# Nanobody mutations at the strand and helix face of a BrnT toxin

This site on a BrnT family toxin from Alphaproteobacteria mixes oily and polar chemistry. A strand bearing leucines and a tyrosine lies beside a helix, with charged side chains around them. A binder has to cover the nonpolar surface while finding partners for the polar groups it takes out of water.

Target sequence: MESPKGFEWDGDKNRRNIEKHGIDFEDAVDIFDGPLLLYRSDRNNEERWIAIGKSNNHVIAVIFTWRNDIIRIISARSARKNEKESYRHASIGRPAKGKD

Starting nanobody (VHH): QLQLQESGPGLVKPSETLSLTCTVSGGSVDNSGYPWGWIRQPPGKGLEWIGHIFYDYHTAYNPSLENRVTISVDTSKNQFSLKLSSVTAADTAVYYCARNIFYYVRRGEVEPDYRGQGTLVTVSS

In silico complex, binder last:
């Protein structure tokens, strides 16, 4: 995976996303500063990705595509129950289990 | 106590298929809510994501490897596996099975919450 040089989106889609999901794409991009779970969600012969990450103490799903080295945000929503469970973040700098 | 253990041949001939199995103990691969997958570390390089499989059997693979990779689960044995076809010397690496492979996209790094000890696979004539 390449490191992105920036983000872009359609302004009308962002407005609709705020109305529908309460999530502004400007805030949603914060998840790319931390750990993510990624998977593919291709549509209409277009490669799409879903990133599960954390923003403002909420686990969200950001649907995006690559445009060269730019991430284009398509939508952002609250993570589903199973997505949140899969996102369980290991202890920062520590194994998930304690001393053996 | 969750543990992951890699098994499979350590030497593979060019053009053949690399095949590894991960045995999970102290937890279940089935209906666990976690993705399970594979990462590798070529000599002198950082960790590279290969792919993972989710509890609903949806897969995601590294685009650079996508056409050659298959990850599958055997719930009856509590195992998951990697097949990487058409290998070359560039596929020589330490291979780790792992749970919950996280991405730090800005750093180009990957980090699982659990992984095995790793197994060296050498591709050589």
């Amino acid at each position: 995976m390449e490191s992105p040089k920036g983000f872009e989106w359609d302004g009308d889609k962002n407005r609709r996303n705020i109305e529908k999901h309460g999530i502004d794409f400007e805030d949603a991009v914060d998840i790319f500063d931390g750990p993510l779970l990624l998977y593919r969600s291709d549509r209409n012969n277009e490669e799409r990705w879903i990133a599960i990450g954390k923003s403002n103490n909420h686990v969200i799903a950001v649907i995006f595509t690559w445009r060269n080295d730019i991430i284009r945000i398509i939508s952002a929503r609250s993570a589903r129950k199973n997505e949140k469970e899969s996102y369980r973040h290991a202890s920062i700098g520590r194994p998930a289990k304690g001393k053996d | 106590q969750l543990q992951l253990q890699e098994s499979g041949p350590g030497l593979v001939k060019p053009s053949e298929t690399l095949s590894l199995t991960c045995t999970v103990s102290g937890g279940s691969v089935d209906n666990s809510g976690y993705p399970w997958g594979w990462i590798r570390q070529p000599p002198g390089k950082g960790l590279e994501w290969i792919g993972h499989i989710f509890y609903d059997y949806h897969t995601a693979y590294n685009p650079s490897l996508e056409n050659r990779v298959t990850i599958s689960v055997d719930t009856s044995k509590n195992q998951f596996s990697l097949k990487l076809s058409s290998v070359t010397a560039a596929d020589t690496a330490v291979y780790y099975c792992a749970r919950n492979i996280f991405y730090y996209v800005r750093r180009g790094e990957v980090e699982p919450d659990y992984r095995g000890q790793g197994t060296l696979v050498t591709v050589s004539s």

All structures here are computational predictions, and the outcomes are calculated from their interfaces, not measured. Numbering is sequential along each chain and follows no antibody scheme. Every mutation is in the binder, and each round is compared with the reference, the best design so far.

## Round 1: Phe54Gln/Tyr57Arg

This CDR2 pair is expected to enhance affinity. Gln54 lies against target Tyr39, as the phenylalanine does, and adds a hydrogen bond to the backbone of target Arg40. Neither residue at 57 makes a steady contact. Elsewhere, binder Tyr34 meets target Ser86, while binder Pro35 and Arg106 give up some contacts. The new bond may explain the gain, but the mutations are not tested separately. Both enter the reference.

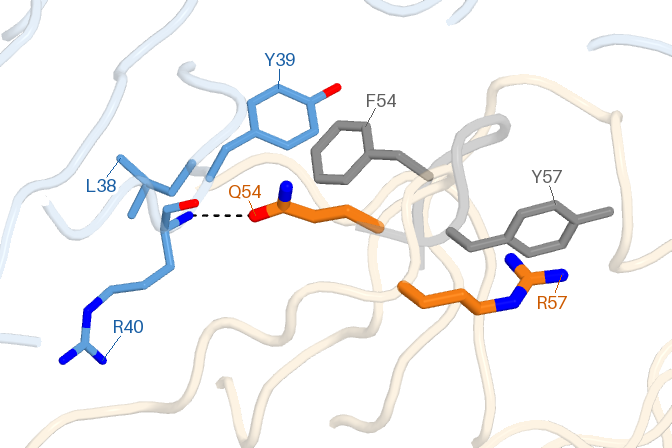
Phe54Gln/Tyr57Arg near target Leu38, Tyr39 and Arg40, with old side chains gray, new ones orange and target residues blue. In every panel, a dashed line is a polar contact in that particular model; a bond that most other predictions lack is treated as absent in the text.

## Round 2: Gly33Tyr/Phe102Leu

Predicted affinity is about the same, so the reference stands. In CDR1, Tyr33 keeps the backbone hydrogen bond to target Ser86 and reaches target Glu85. In CDR3, Leu102 retains the phenylalanine's contacts with target Pro35, Leu37, Tyr87 and Ala90 but loses target Leu36. Both mutations may be tolerated, or their effects may cancel.

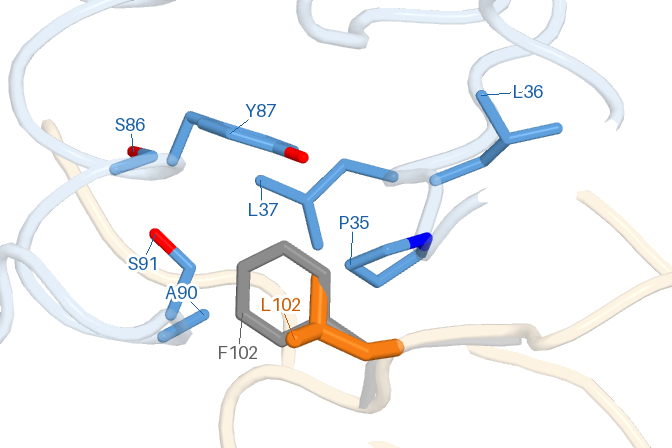
Phe102Leu among target Pro35, Leu36, Leu37, Tyr87 and Ala90.

## Round 3: Gln54Tyr/Ala60Trp

Together these are expected to reduce affinity sharply. In the reference, Gln54 and Ala60 both rest on target Tyr39. The variant cannot be placed reliably on the target, so its contacts are unknown, though two larger rings plausibly overcrowd that tyrosine.

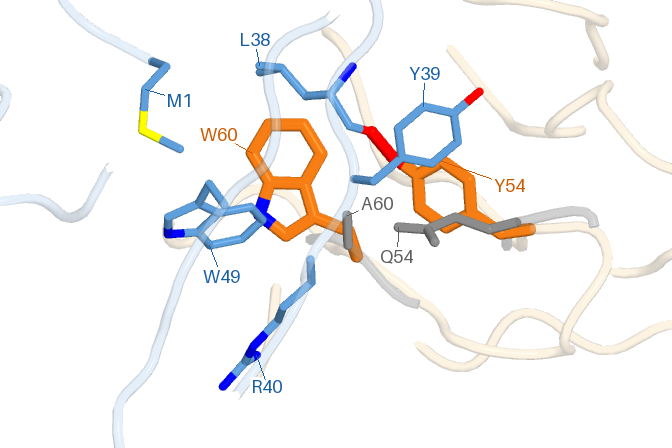
Gln54Tyr/Ala60Trp with target Leu38, Tyr39, Arg40 and Trp49.

## Round 4: Tyr103Ile

Tyr103Ile is expected to help and is carried forward. This CDR3 position keeps its main-chain hydrogen bond with target Leu36 and its contact with target Leu38, while the tyrosine's interactions with target Met1 disappear. Binder Val105 now also touches target Phe32. Isoleucine favors extended backbones, which may suit pairing with the target strand.

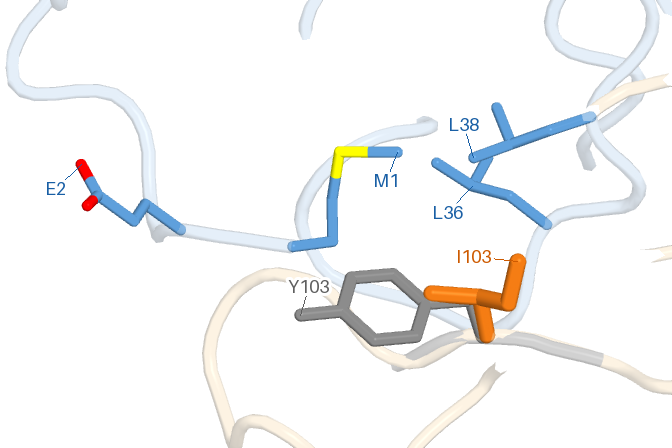
Tyr103Ile beside target Met1, Leu36 and Leu38.

## Round 5: Asp113Ile

A large loss of affinity is expected. Asp113, in CDR3, only grazes target Ala90 and the stretch from Arg94 to Lys97, and the variant has no dependable bound model. Such light contacts do not explain the loss. The carboxylate may complement that basic stretch or support the shape of CDR3.

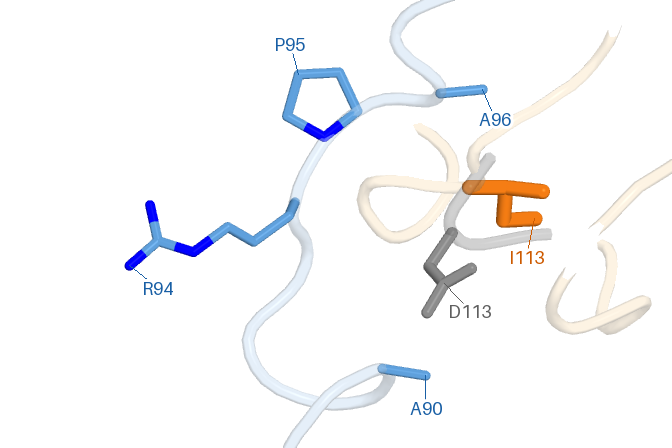
Asp113Ile laid onto the reference pose, near target Ala90, Arg94, Pro95 and Ala96.

## Round 6: Gly33Ser/Gln54Leu

This combination is expected to hurt. Ser33 preserves the backbone bond to target Ser86 and adds a hydrogen bond to target Glu85. Leu54 contacts target Tyr39, as does Gln54, which shows no hydrogen bond in the current reference. The contacts leave the decline unexplained.

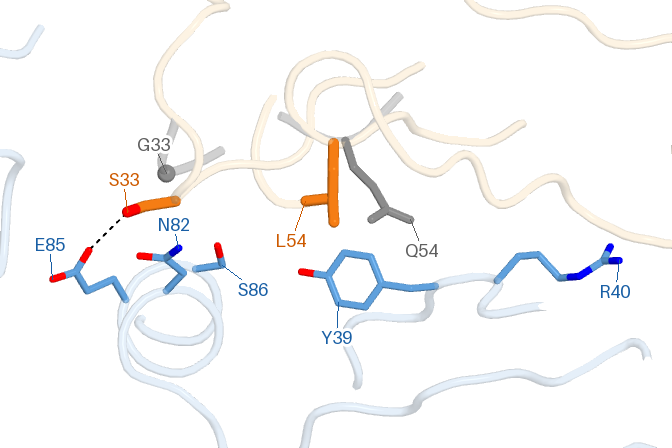
Gly33Ser/Gln54Leu with target Tyr39, Arg40, Glu85 and Ser86.

## Round 7: Val105Leu

Leucine here is expected to enhance affinity, and the variant becomes the reference. Val105, in CDR3, sits against target Pro4, Phe32 and Leu36. Leucine keeps these neighbors and extends to target Met1, so its extra carbon probably covers the nonpolar patch more fully.

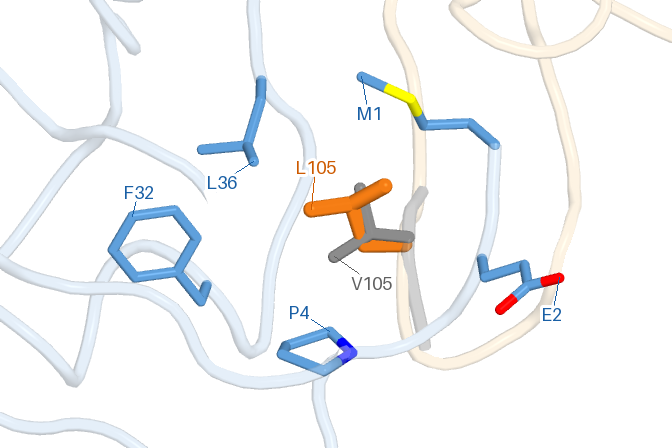
Val105Leu among target Met1, Pro4, Phe32 and Leu36.

## Round 8: Pro35Glu

Little change in affinity is expected, and the mutation is not kept. Glutamate preserves the CDR1 proline's contact with target Tyr39 and forms hydrogen bonds to target Tyr39 and Ser86. Binder Arg106 also regains a backbone bond to target Ser3. The cost of stripping water from a carboxylate may offset these additions.

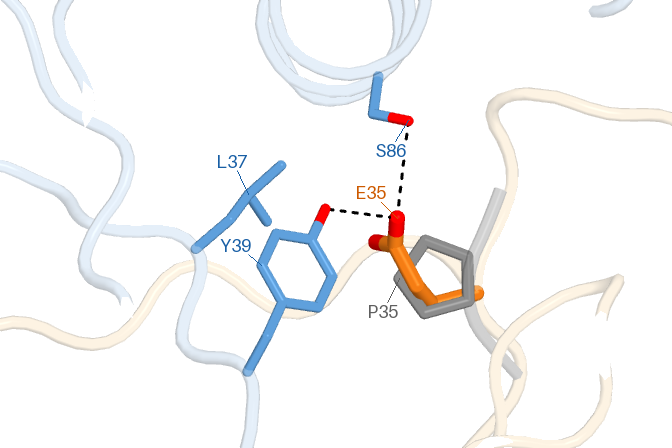
Binder Pro35Glu near target Leu37, Tyr39 and Ser86.

## Round 9: Phe102Gly

Phe102Gly is expected to hurt badly. The ring spans target Pro35, Leu37 and Tyr87, linking strand and helix, whereas glycine only brushes target Leu36 and Leu37. Binder Leu105 also loses target Pro4. Removing the side chain likely leaves a cavity and loosens CDR3.

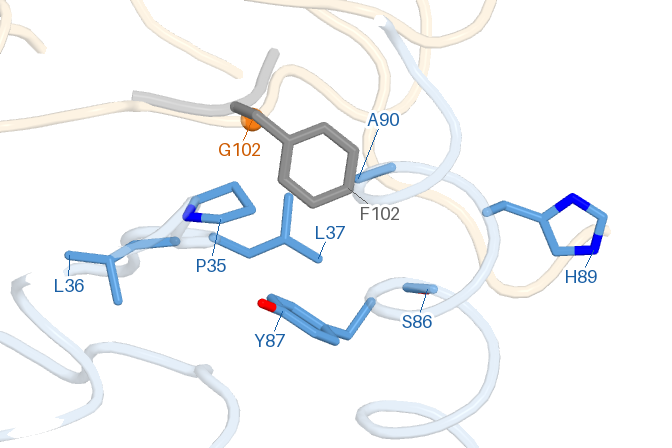
Phe102Gly with target Pro35, Leu36, Leu37 and Tyr87.

## Round 10: Tyr55Arg/Leu105Glu

The pair is expected to reduce affinity greatly. In the reference, Tyr55 of CDR2 scarcely reaches target Asn82, while Leu105 nestles among target Met1, Pro4, Phe32 and Leu36. No trustworthy complex emerges for the variant. A charge in that oily patch is the likelier cause, although Arg55 may contribute.

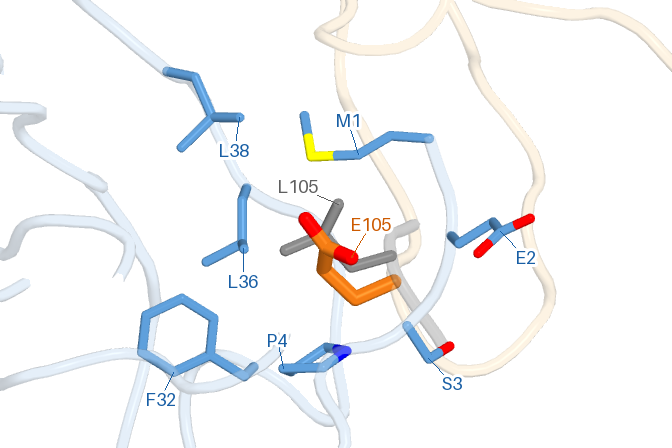
Leu105Glu with target Met1, Pro4, Phe32 and Leu36.

## Round 11: His58Gly

This mutation is expected to help and joins the reference. Neither residue at 58 holds a steady contact, but its CDR2 neighbors gain some. Gln54 now hydrogen-bonds to target Tyr39, and Arg57 leans on that ring and forms a salt bridge with target Glu83. Glycine's backbone freedom may let the loop settle into this arrangement.

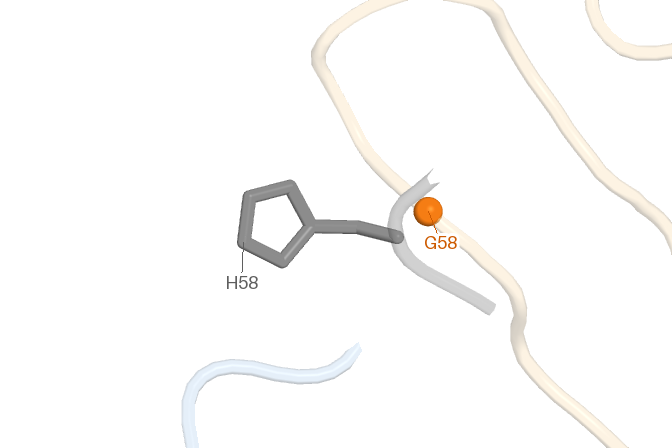
His58Gly, with no target residue close enough to be drawn.

## Round 12: Gln54Leu/Arg99Tyr

Reduced affinity is expected from this pair. Leu54 stays against target Tyr39 but cannot make glutamine's hydrogen bond to it. Position 99, in CDR3, has no lasting target contact before or after. The missing bond is a reasonable explanation, though an indirect effect of Tyr99 remains possible.

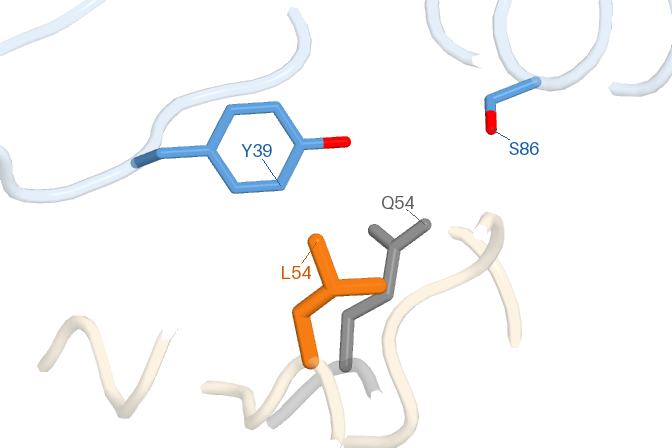
Gln54Leu beside target Tyr39 and Ser86.

## Round 13: Arg57Gly/Phe102Leu

These are expected neither to help nor to hurt, leaving the reference in place. Gly57 gives up the contact with target Tyr39 and the salt bridge to target Glu83, and Leu102 again loses target Leu36. Binder Gln54 shifts its hydrogen bond to the backbone of target Arg40, and binder Pro35 meets target Tyr39. This rearrangement may compensate, which suggests the salt bridge is dispensable.

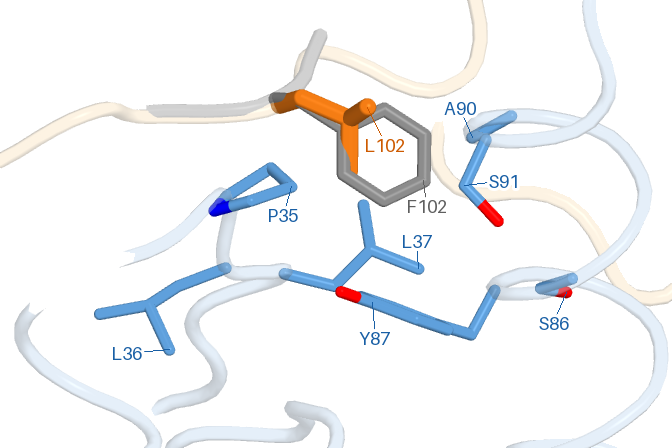
Phe102Leu near target Pro35, Leu36, Leu37, Tyr87 and Ala90.

## Round 14: Gln54Val

On its own, Gln54Val is expected to reduce affinity. Valine touches target Tyr39 without the hydrogen bond. Binder Tyr34 also loses its bond to target His89, and binder Arg106 its contact with target Phe7. This single mutation supports a preference for glutamine, probably for its reach and polar tip.

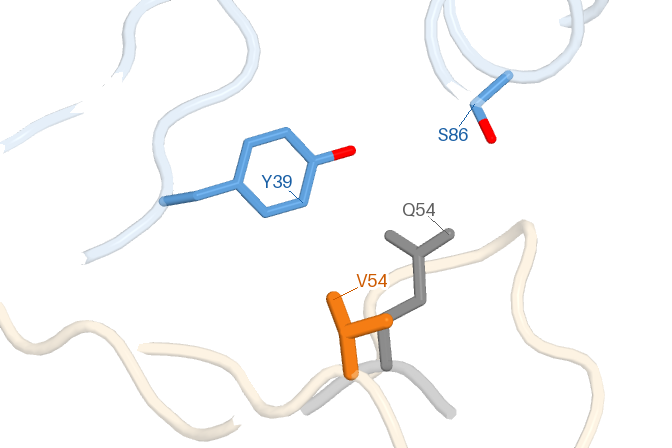
Gln54Val beside target Tyr39 and Ser86.

## Round 15: Pro35Phe

Phenylalanine at this position is expected to hurt. The proline only skims target Leu37 and Tyr39, whereas the new ring presses on that tyrosine. Binder Ala60 gains target Trp49, but binder Gln54 loses its hold on target Tyr39 and binder Arg57 loses its salt bridge. The ring appears to compete with CDR2 for space.

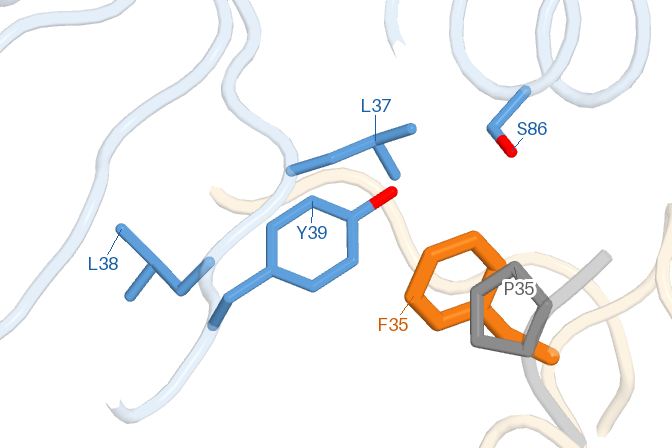
Binder Pro35Phe near target Leu37, Leu38, Tyr39 and Ser86.

## Round 16: Asn100Glu/Phe102Leu

A steep drop in affinity is expected. In the reference, Asn100 bonds to the backbone of target Ser86 and, like Phe102, touches target Ala90. The variant's placement is too uncertain to read contacts from. Since Leu102 appears in two neutral variants, suspicion falls on the longer, charged Glu100, though it is not tested alone.

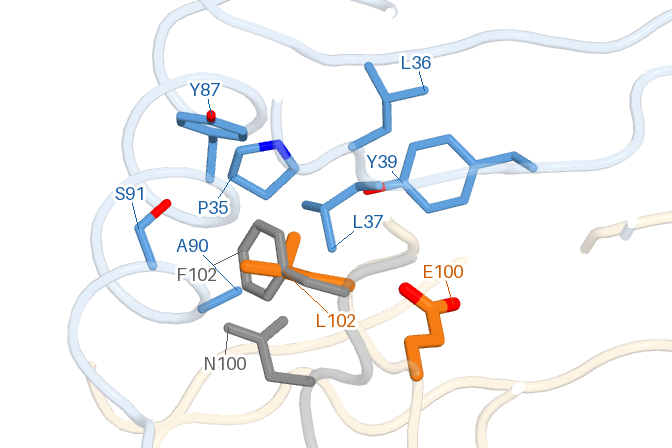
Asn100Glu/Phe102Leu with target Pro35, Leu37, Tyr87 and Ala90.

## Round 17: Ile101Met

Ile101Met is expected to hurt severely. Both side chains make only glancing contact with target Leu36 and Leu37, and methionine also approaches target Arg94. Binder Asn100 and Phe102 pick up contacts with that arginine, while Asn100 loses its bond to target Ser86. Isoleucine may therefore matter mainly by positioning CDR3.

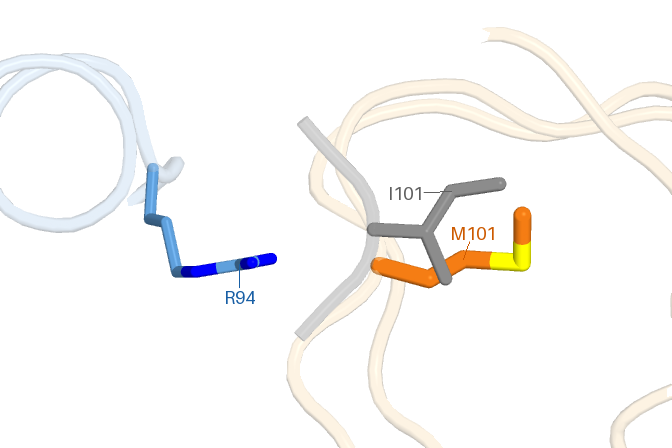
Ile101Met near target Arg94.

## Phe54Gln/Tyr57Arg/His58Gly/Tyr103Ile/Val105Leu

The best design overall is the reference set in round 11. Together its mutations are expected to enhance affinity greatly over the start, and its interface is predicted with confidence.

Final sequence: QLQLQESGPGLVKPSETLSLTCTVSGGSVDNSGYPWGWIRQPPGKGLEWIGHIQYDRGTAYNPSLENRVTISVDTSKNQFSLKLSSVTAADTAVYYCARNIFIYLRRGEVEPDYRGQGTLVTVSS

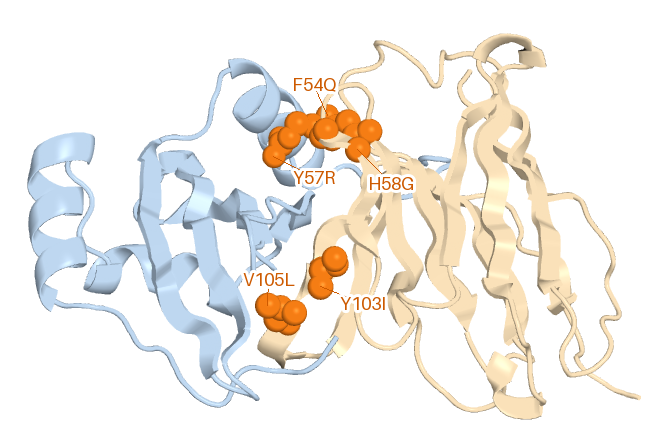
The final complex, with the target pale blue, the binder pale orange and side chains that differ from the start as orange spheres.

## What this target wants from a binder

The predictions favor a nonpolar CDR3 surface along target Leu36 to Leu38. Binder position 102 needs hydrophobic bulk, with phenylalanine retained and leucine apparently tolerated. Isoleucine is preferred to tyrosine at 103, where the backbone pairs with the strand, and leucine to valine at 105.

Around target Tyr39, the models favor glutamine at binder position 54 and glycine at 58. Polar contacts complete the modelled interface: binder Gly33 and Asn100 bond to target Ser86, and binder His52 to the backbone of target Leu38. Binder Arg57, Glu66 and Arg106 form salt bridges with target Glu83, Arg40 and Asp33, respectively, though the first seems optional.

In the binder, the predictions argue against glycine at 102, valine at 54, phenylalanine at 35, methionine at 101 and isoleucine at 113. Paired mutations also cast doubt on glutamate at 100 or 105, leucine at 54, and large rings at 54 and 60 together. Sparse contact does not make a position safe to change, since replacing Ile101 or Asp113 gives a large predicted loss.